# A nanobody interface with Georgenia glutaredoxin

The target is a glutaredoxin from Georgenia, a member of a family of small redox proteins, and the sequence used may be only one domain of it. The site centres on a helix near the C-terminus and the strand beside it. The binder is a 126-residue nanobody, numbered sequentially rather than by an antibody scheme. All structures and binding effects described here are computed, and none is measured.

Target sequence: MTTRITIVTTPVCHFQEEVRQTLDALARDYPLEVREVALDSREGHALVNAHRPAMMPLVLVDDVYLSEGPLARRSLEGLLLARHEAVPAGR

Starting nanobody: EVQLVESGGGLVQAGDSLRLSCTASGRLSSDYLMAWFRQAPGKEREFVSVIILRSGVTDYADSVRGRFSISADSAKNTVYLQMNSLKPEDTAVYYCAVLELYDAVSSGRLTAFRHWGQGTQVTVSS

Modelled complex:
Amino acid sequence: MTTRITIVTTPVCHFQEEVRQTLDALARDYPLEVREVALDSREGHALVNAHRPAMMPLVLVDDVYLSEGPLARRSLEGLLLARHEAVPAGR
Amino acid sequence: EVQLVESGGGLVQAGDSLRLSCTASGRLSSDYLMAWFRQAPGKEREFVSVIILRSGVTDYADSVRGRFSISADSAKNTVYLQMNSLKPEDTAVYYCAVLELYDAVSSGRLTAFRHWGQGTQVTVSS
């Protein structure tokens, strides 16, 4: 079961690289499909208009809002743990 | 300590609906994630649905998406699983579980669900 993550990005957001690094780390333990959408694209504008984030990047999980700015890492880890029953890998 | 009690299971016919409840006693904060799992005879336990209480974010296994709906009533410390269009393949013991989402620097990553209910049986006859 692959979890689809959409991140809406800008060229200059400070949180963006940290978010990418966190997603890369989680992808080693969970099947993730990460898609980046530029804010200045048609799709990026539509997503921002729909979710109205106050900070970038905007992160969606399976097309549902998760976070803006800093990644809600614990929430994402919990969702992934539930979906994949990663109990043997962690303890 | 959190204790979980499931209820609402039973015997129904294919196409029927059931609503499961999971009530938590003890500490319940907006930083908890509550999830439903199920285990059919002879099969491994599988994920069904999850809700993050603080944000309201939900997710579902593909096999139940569109038929099952998870919700919470934080005033009652209760999470519900509304199961519509039930199929014989949904027959299982359904368990609720809770995961704390606190940032415990010394404990590191989230590794396991530690609080589980006793389970409630759902049987769907054809």

Each trial alters the best design so far, called the current lead. Swapped residues always belong to the binder, and the partners they touch belong to the target.

## CDR2 and CDR3 along the helix and strand

The first trial is D59->Q + F113->I. In CDR2, D59 forms a salt bridge with target R83 but lies near the like-charged D62, while F113 in CDR3 rests on L81 and A82. The predicted result is parity, so the starting design remains the current lead. The pose shifts: Q59 hydrogen-bonds to the V61 backbone and touches V61 and L79, and I113 has no stable partner. Relief of repulsion may offset the lost salt bridge and aromatic contact.

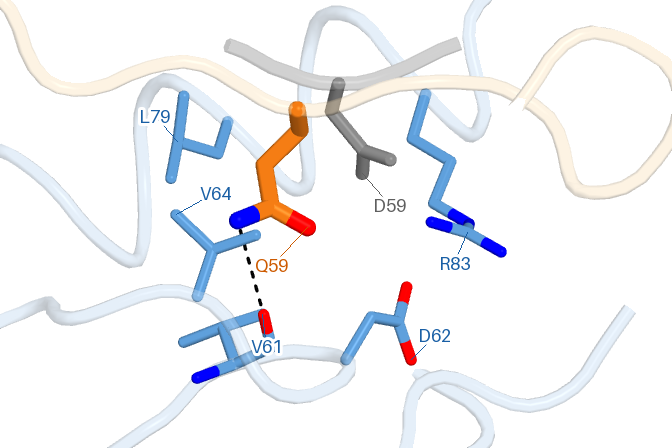
D59->Q near target V61, D62, L79 and R83, with the old side chain gray, the new one orange and target residues blue. The close-ups each come from a single predicted structure, whose polar contacts are dashed; only those that persist from model to model count as bonds in the text.

The next swap, Y102->H, replaces a CDR3 tyrosine that only grazes target R74. The change does not alter predicted affinity and is not kept. H102 makes no lasting contact, which suggests that the tyrosine contributes little.

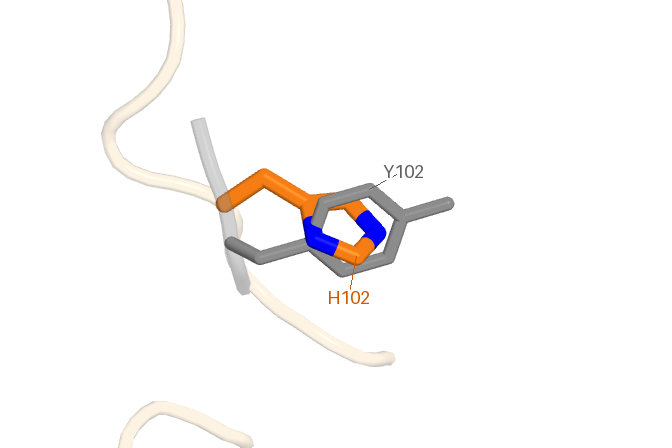
Y102->H, with no target residue close enough to be drawn.

V50->P + V57->L changes CDR2, where V50 lies against target L79 and A82, and V57 just reaches Y65 and L79. When the pair is introduced, modelled binding improves, and the variant becomes the current lead. P50 keeps the valine's partners, L57 settles against L66 and L79, and binder L33 also reaches L79. The longer leucine plausibly fills the hydrophobic space between strand and helix, although this trial cannot separate the swaps.

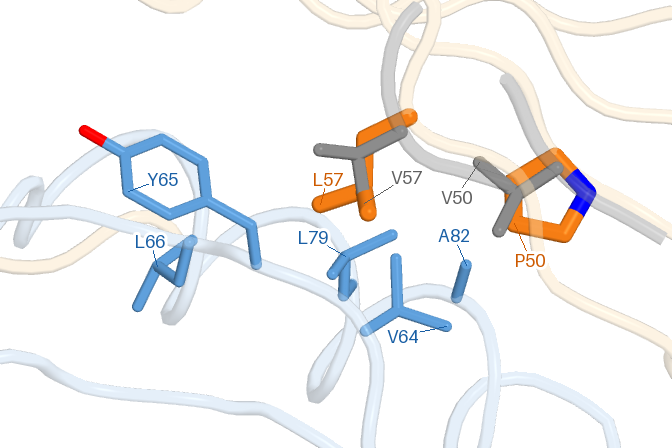
V50->P + V57->L beside target V64, Y65, L66, L79 and A82.

## CDR3 from R74 to E85

In G108->Q + A112->Y, the glycine has a backbone hydrogen bond to target R74, and the alanine lightly touches L81 and E85. The variant loses much of its predicted affinity and is dropped. No reliable pose emerges. Both swaps enlarge very small residues, so crowding or a distorted loop is a reasonable guess.

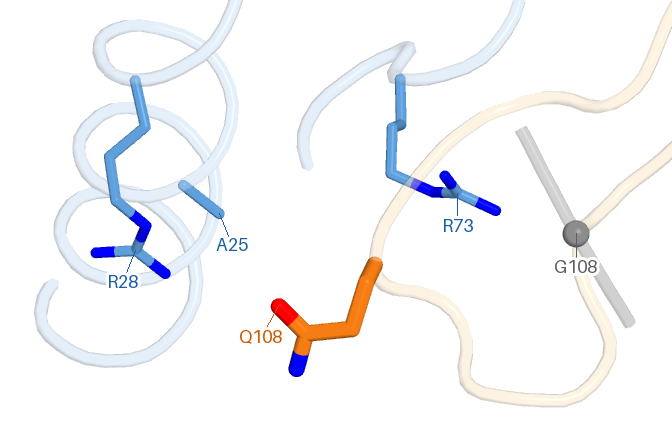
G108->Q overlaid on the earlier pose, near target A25, R28 and R73.

L99->F + L110->I replaces one leucine that contacts target L81 and another that lies on R74 and E77. This form is predicted to perform better than the current lead and takes its place. F99 covers A82 and E85, while I110 retains the leucine's partners and adds a backbone hydrogen bond to E77. Binder D31 gains a salt bridge with R74, though binder L33 and I52 leave L79. The broad ring and the new hydrogen bond may both help, and neither swap can claim the gain alone.

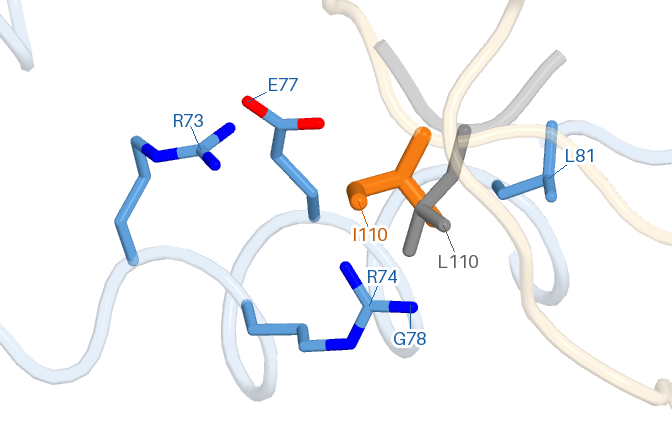
L110->I against target R73, R74, E77, G78 and L81.

L57->I + I110->L exchanges isomers at both positions. L57 touches target L66, S75 and L79, and I110 holds R74 and E77. Computed binding stays about level, and the current lead stands. I57 keeps L66 and L79 but loses S75, and L110 keeps its packing without the hydrogen bond. Either isomer seems acceptable in this combination, perhaps helped by a new hydrogen bond from binder R65 to the backbone of target D62.

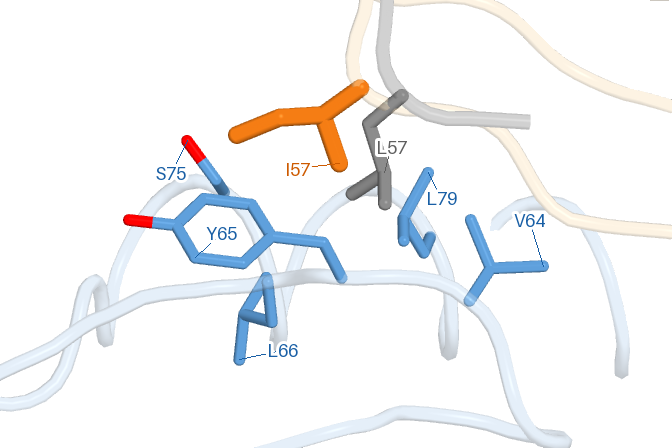
L57->I among target V64, Y65, L66, S75 and L79.

A112->I acts alone on the alanine that brushes target L81. The prediction is a large loss of affinity, and the swap is rejected. The complex cannot be placed with confidence. Position 112 probably has little spare room, so a light contact need not mean a cavity waiting to be filled.

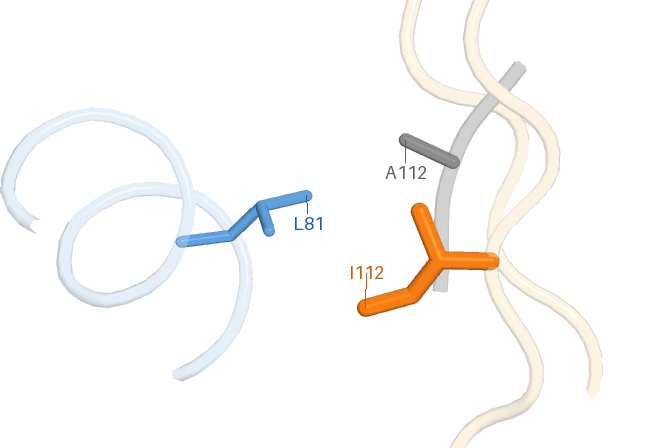
A112->I next to target L81.

## The helix face and its margins

L33->Y + F99->H alters the CDR1 leucine over target G78 and A82, together with the phenylalanine over A82 and E85. These changes sharply decrease predicted affinity and are discarded. There is no trustworthy pose to inspect. Glycine and alanine leave a flat, nonpolar stretch of helix, which may suit neither a bulky tyrosine nor a more polar histidine.

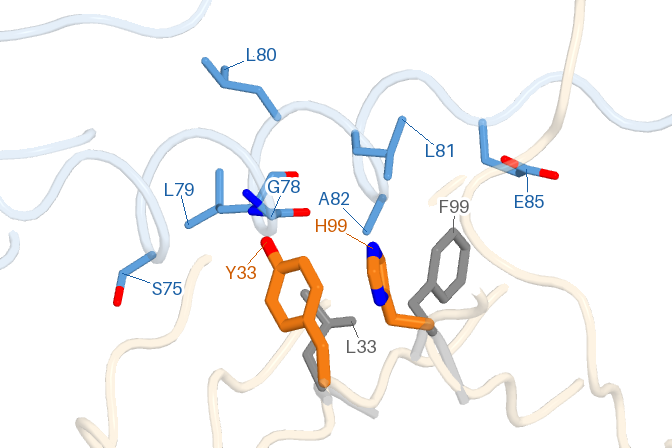
L33->Y + F99->H overlaid on the earlier pose, along target G78, L79, L81, A82 and E85.

In T58->L + D103->V, the CDR2 threonine skims target V64 and L79, and the CDR3 aspartate forms a salt bridge with R74. With both introduced, modelled binding declines steeply, so neither is carried forward. The pose becomes uncertain. Valine cannot pair with arginine as aspartate does, which is a likely cost, but L58 may also contribute.

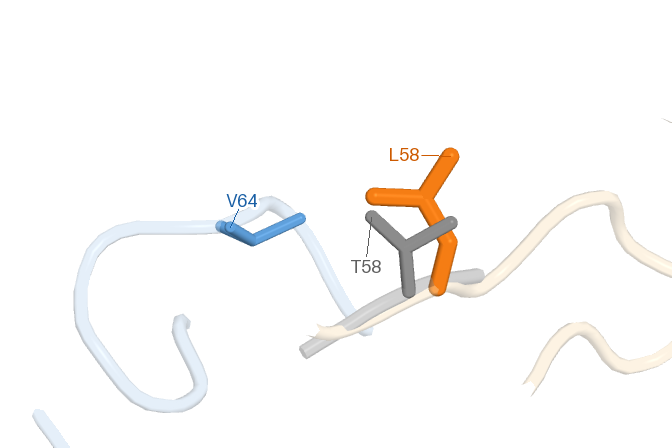
T58->L near target V64.

V105->D + T111->I concerns CDR3 residues with little hold on the target: V105 has no steady partner, and T111 only brushes L81. The variant keeps roughly the same predicted affinity and does not displace the current lead. Neither new side chain makes a stable contact. Binder R109 loses its salt bridge with D29, while binder L101 gains a backbone hydrogen bond to R74 and I110 reaches L81, so the changes may cancel.

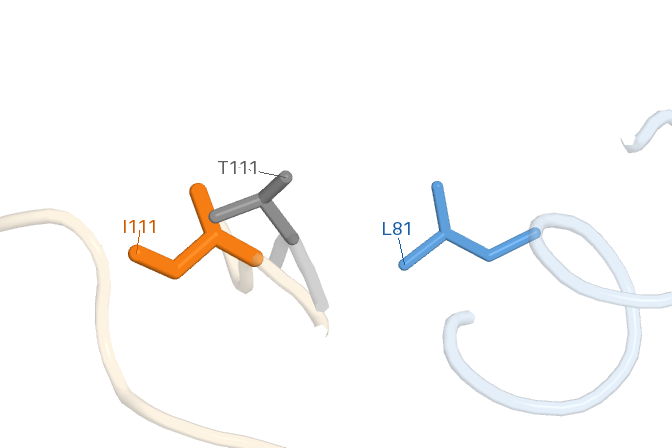
T111->I near target L81.

L33->V + L101->W changes the leucines that meet target G78, with L33 also touching A82. This form is expected to bind far worse than the current lead and is set aside. No dependable pose is found. Valine may fall short of the helix, or tryptophan may be too large to lie against it.

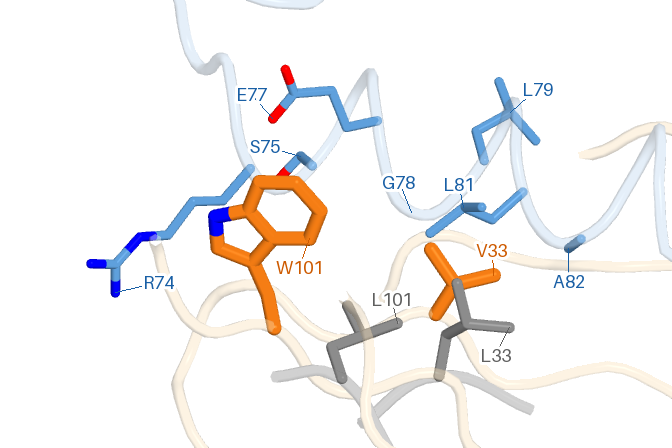
L33->V + L101->W around target R74, G78, L79 and A82.

F99->K is a single swap of the ring lying on target A82 and E85. Computed binding drops heavily, and the phenylalanine stays. Lysine could in principle pair with E85, yet no confident pose results. The position appears to need nonpolar packing more than a complementary charge, a reading that also fits the earlier histidine variant.

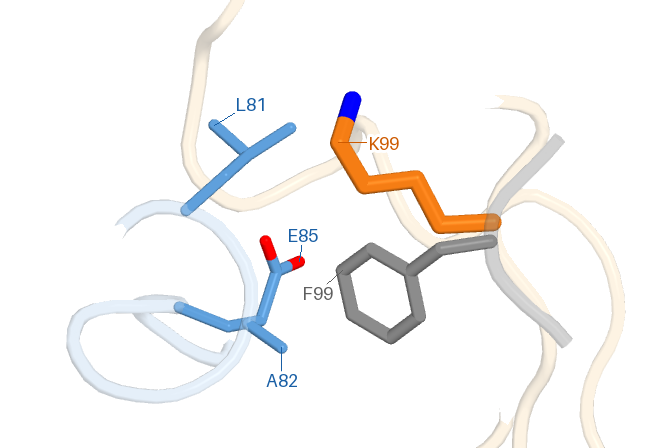
F99->K overlaid on the earlier pose, beside target L81, A82 and E85.

## The CDR3 segment facing R73, E77 and L81

In G108->Q + I110->L, the glycine now lightly touches target R73, while I110 packs against R74 and E77 and hydrogen-bonds to the latter through its backbone. A large affinity loss is predicted, and the pair is dropped. Again the pose is unresolved. Leucine at 110 has been tolerated before and both Q108 variants fare poorly, so suspicion falls on losing the glycine, though that swap is never tested alone.

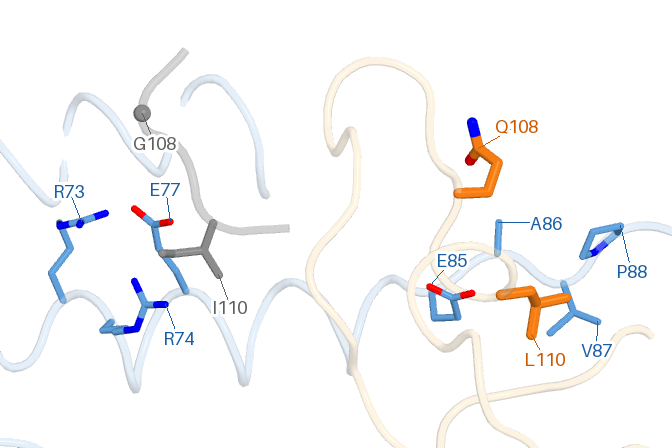
G108->Q + I110->L overlaid on the earlier pose, with target R73, R74, E77 and E85 to P88.

I110->D + A112->V puts a charge in place of the isoleucine on target R74 and E77, and enlarges the alanine beside L81. The changes greatly reduce modelled affinity and are not retained. D110 forms a salt bridge with R73 but sits close to the like-charged E77, and the backbone hydrogen bond disappears. V112 presses on L81. Repulsion and lost hydrophobic packing may outweigh the new salt bridge, and the valine may add crowding.

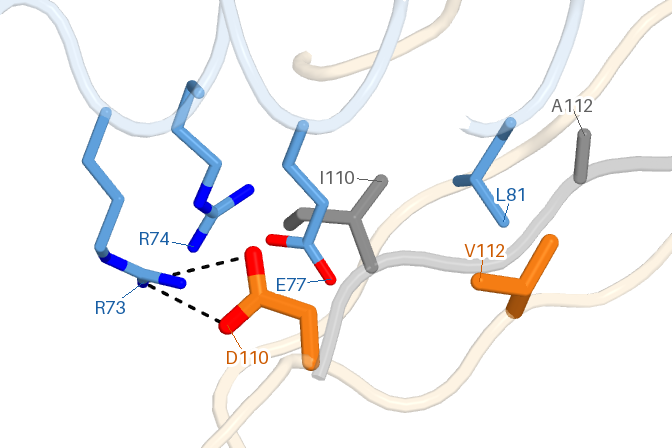
I110->D + A112->V facing target R73, R74, E77 and L81.

I110->L + T111->S changes the same isoleucine and the threonine that grazes target L81. When these swaps enter the current lead, predicted binding falls markedly, and they are rejected. L110 still touches R74 and E77 but lacks the hydrogen bond, and S111 remains marginal. Binder L57 loses S75, and binder D59 loses its packing on D62 and L79. These modest differences do not readily explain so large a decline.

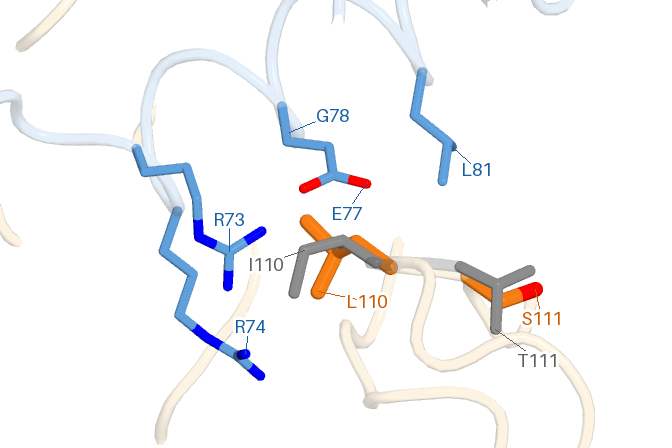
I110->L + T111->S beside target R73, R74, E77, G78 and L81.

## Contacts around L79, L81 and A82

P50->V restores the starting residue in CDR2, where the proline now touches target L79. The variant gains predicted affinity and becomes the current lead. V50 contacts A82, binder L57 moves from L66 to V61 and V64, and binder D59 packs against R83. Valine may seat CDR2 better against the strand. The result suggests that L57 drove the earlier paired gain, although CDR3 has changed in the meantime.

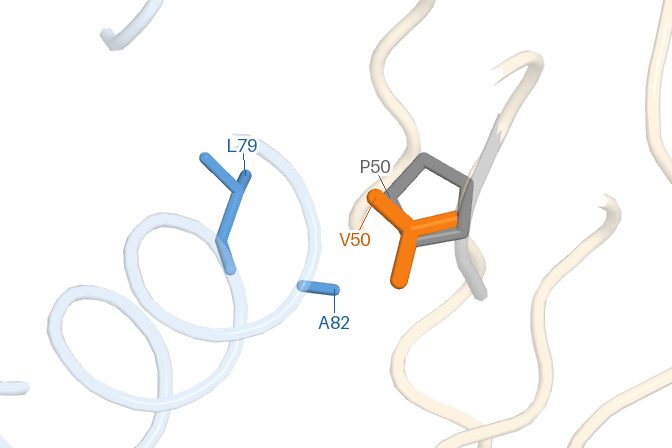
P50->V near target L79 and A82.

In F99->Y + R109->M, the phenylalanine now spans target L81, A82 and E85, and the arginine forms a salt bridge with D29 while lying near the like-charged R73. This form performs far worse in the prediction and is not adopted. No reliable pose is available. An earlier variant lost the D29 bridge at no net cost, which points tentatively to the added hydroxyl at 99, but methionine cannot be excluded.

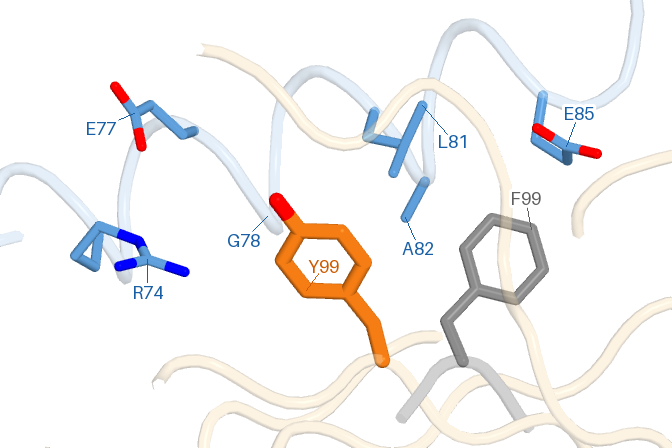
F99->Y near target G78, L81, A82 and E85.

Y102->Q + A112->H replaces residues that make only glancing contact with target R74 and L81, respectively. Expected binding goes down sharply, and the current lead is unchanged. The variant has no convincing pose. Since position 102 accepted histidine and isoleucine at 112 was damaging alone, bulk at 112 is the likelier cause.

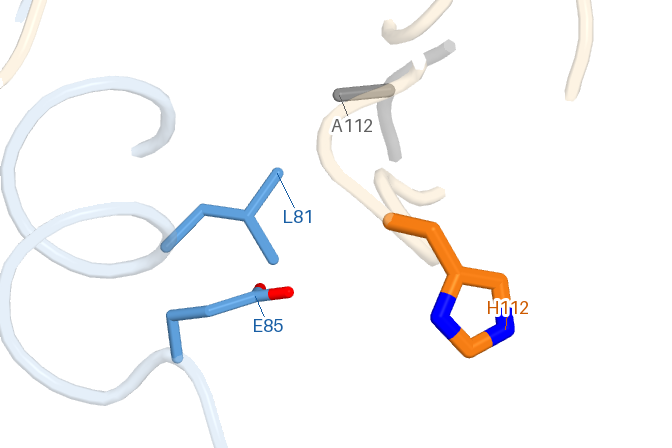
A112->H overlaid on the earlier pose, near target L81 and E85.

## The resulting design

The best design overall carries V57->L + L99->F + L110->I, with position 50 back at valine. It is predicted to bind far better than the starting nanobody, and its interface is modelled with confidence.

Final nanobody: EVQLVESGGGLVQAGDSLRLSCTASGRLSSDYLMAWFRQAPGKEREFVSVIILRSGLTDYADSVRGRFSISADSAKNTVYLQMNSLKPEDTAVYYCAVFELYDAVSSGRITAFRHWGQGTQVTVSS

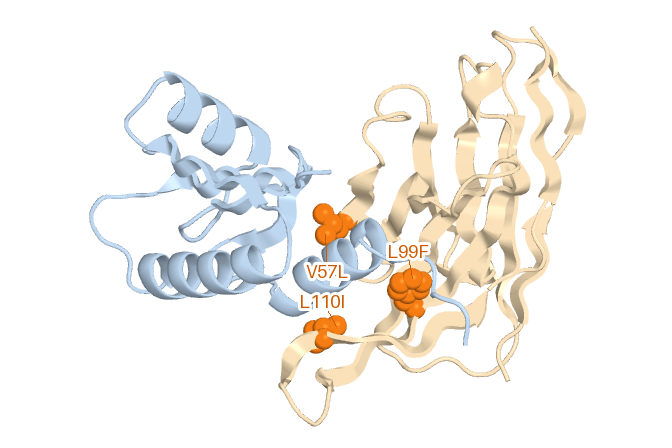
The final complex, with the target pale blue, the binder pale orange and side chains that differ from the start as orange spheres.

## What the target wants from a binder

The predictions favor close-fitting nonpolar side chains over the target helix from G78 to A82. Binder L33 and L101 cover G78, V50 meets A82, and phenylalanine at 99 spans L81, A82 and E85. Leucine at 57 bridges the helix and the strand at V61 and V64, and isoleucine at 110 lies along R74 and E77. Framework residues F37 and F47 extend the contact to E85 and R83.

Around this core, the modelled interface pairs opposite charges: binder D31 and D103 with target R74, binder D59 with R83, binder R65 with D62, binder R109 with D29, and binder R114 with E85. Their individual worth is untested, and some appear replaceable. Binder positions 102 and 105 seem comparatively permissive.

The predictions argue most directly against lysine at 99, bulk at 112 and proline in place of V50. Paired swaps also caution against other polar groups at 99, replacing G108, an acid at 110, removing the charge at 103, and resizing L33 or L101.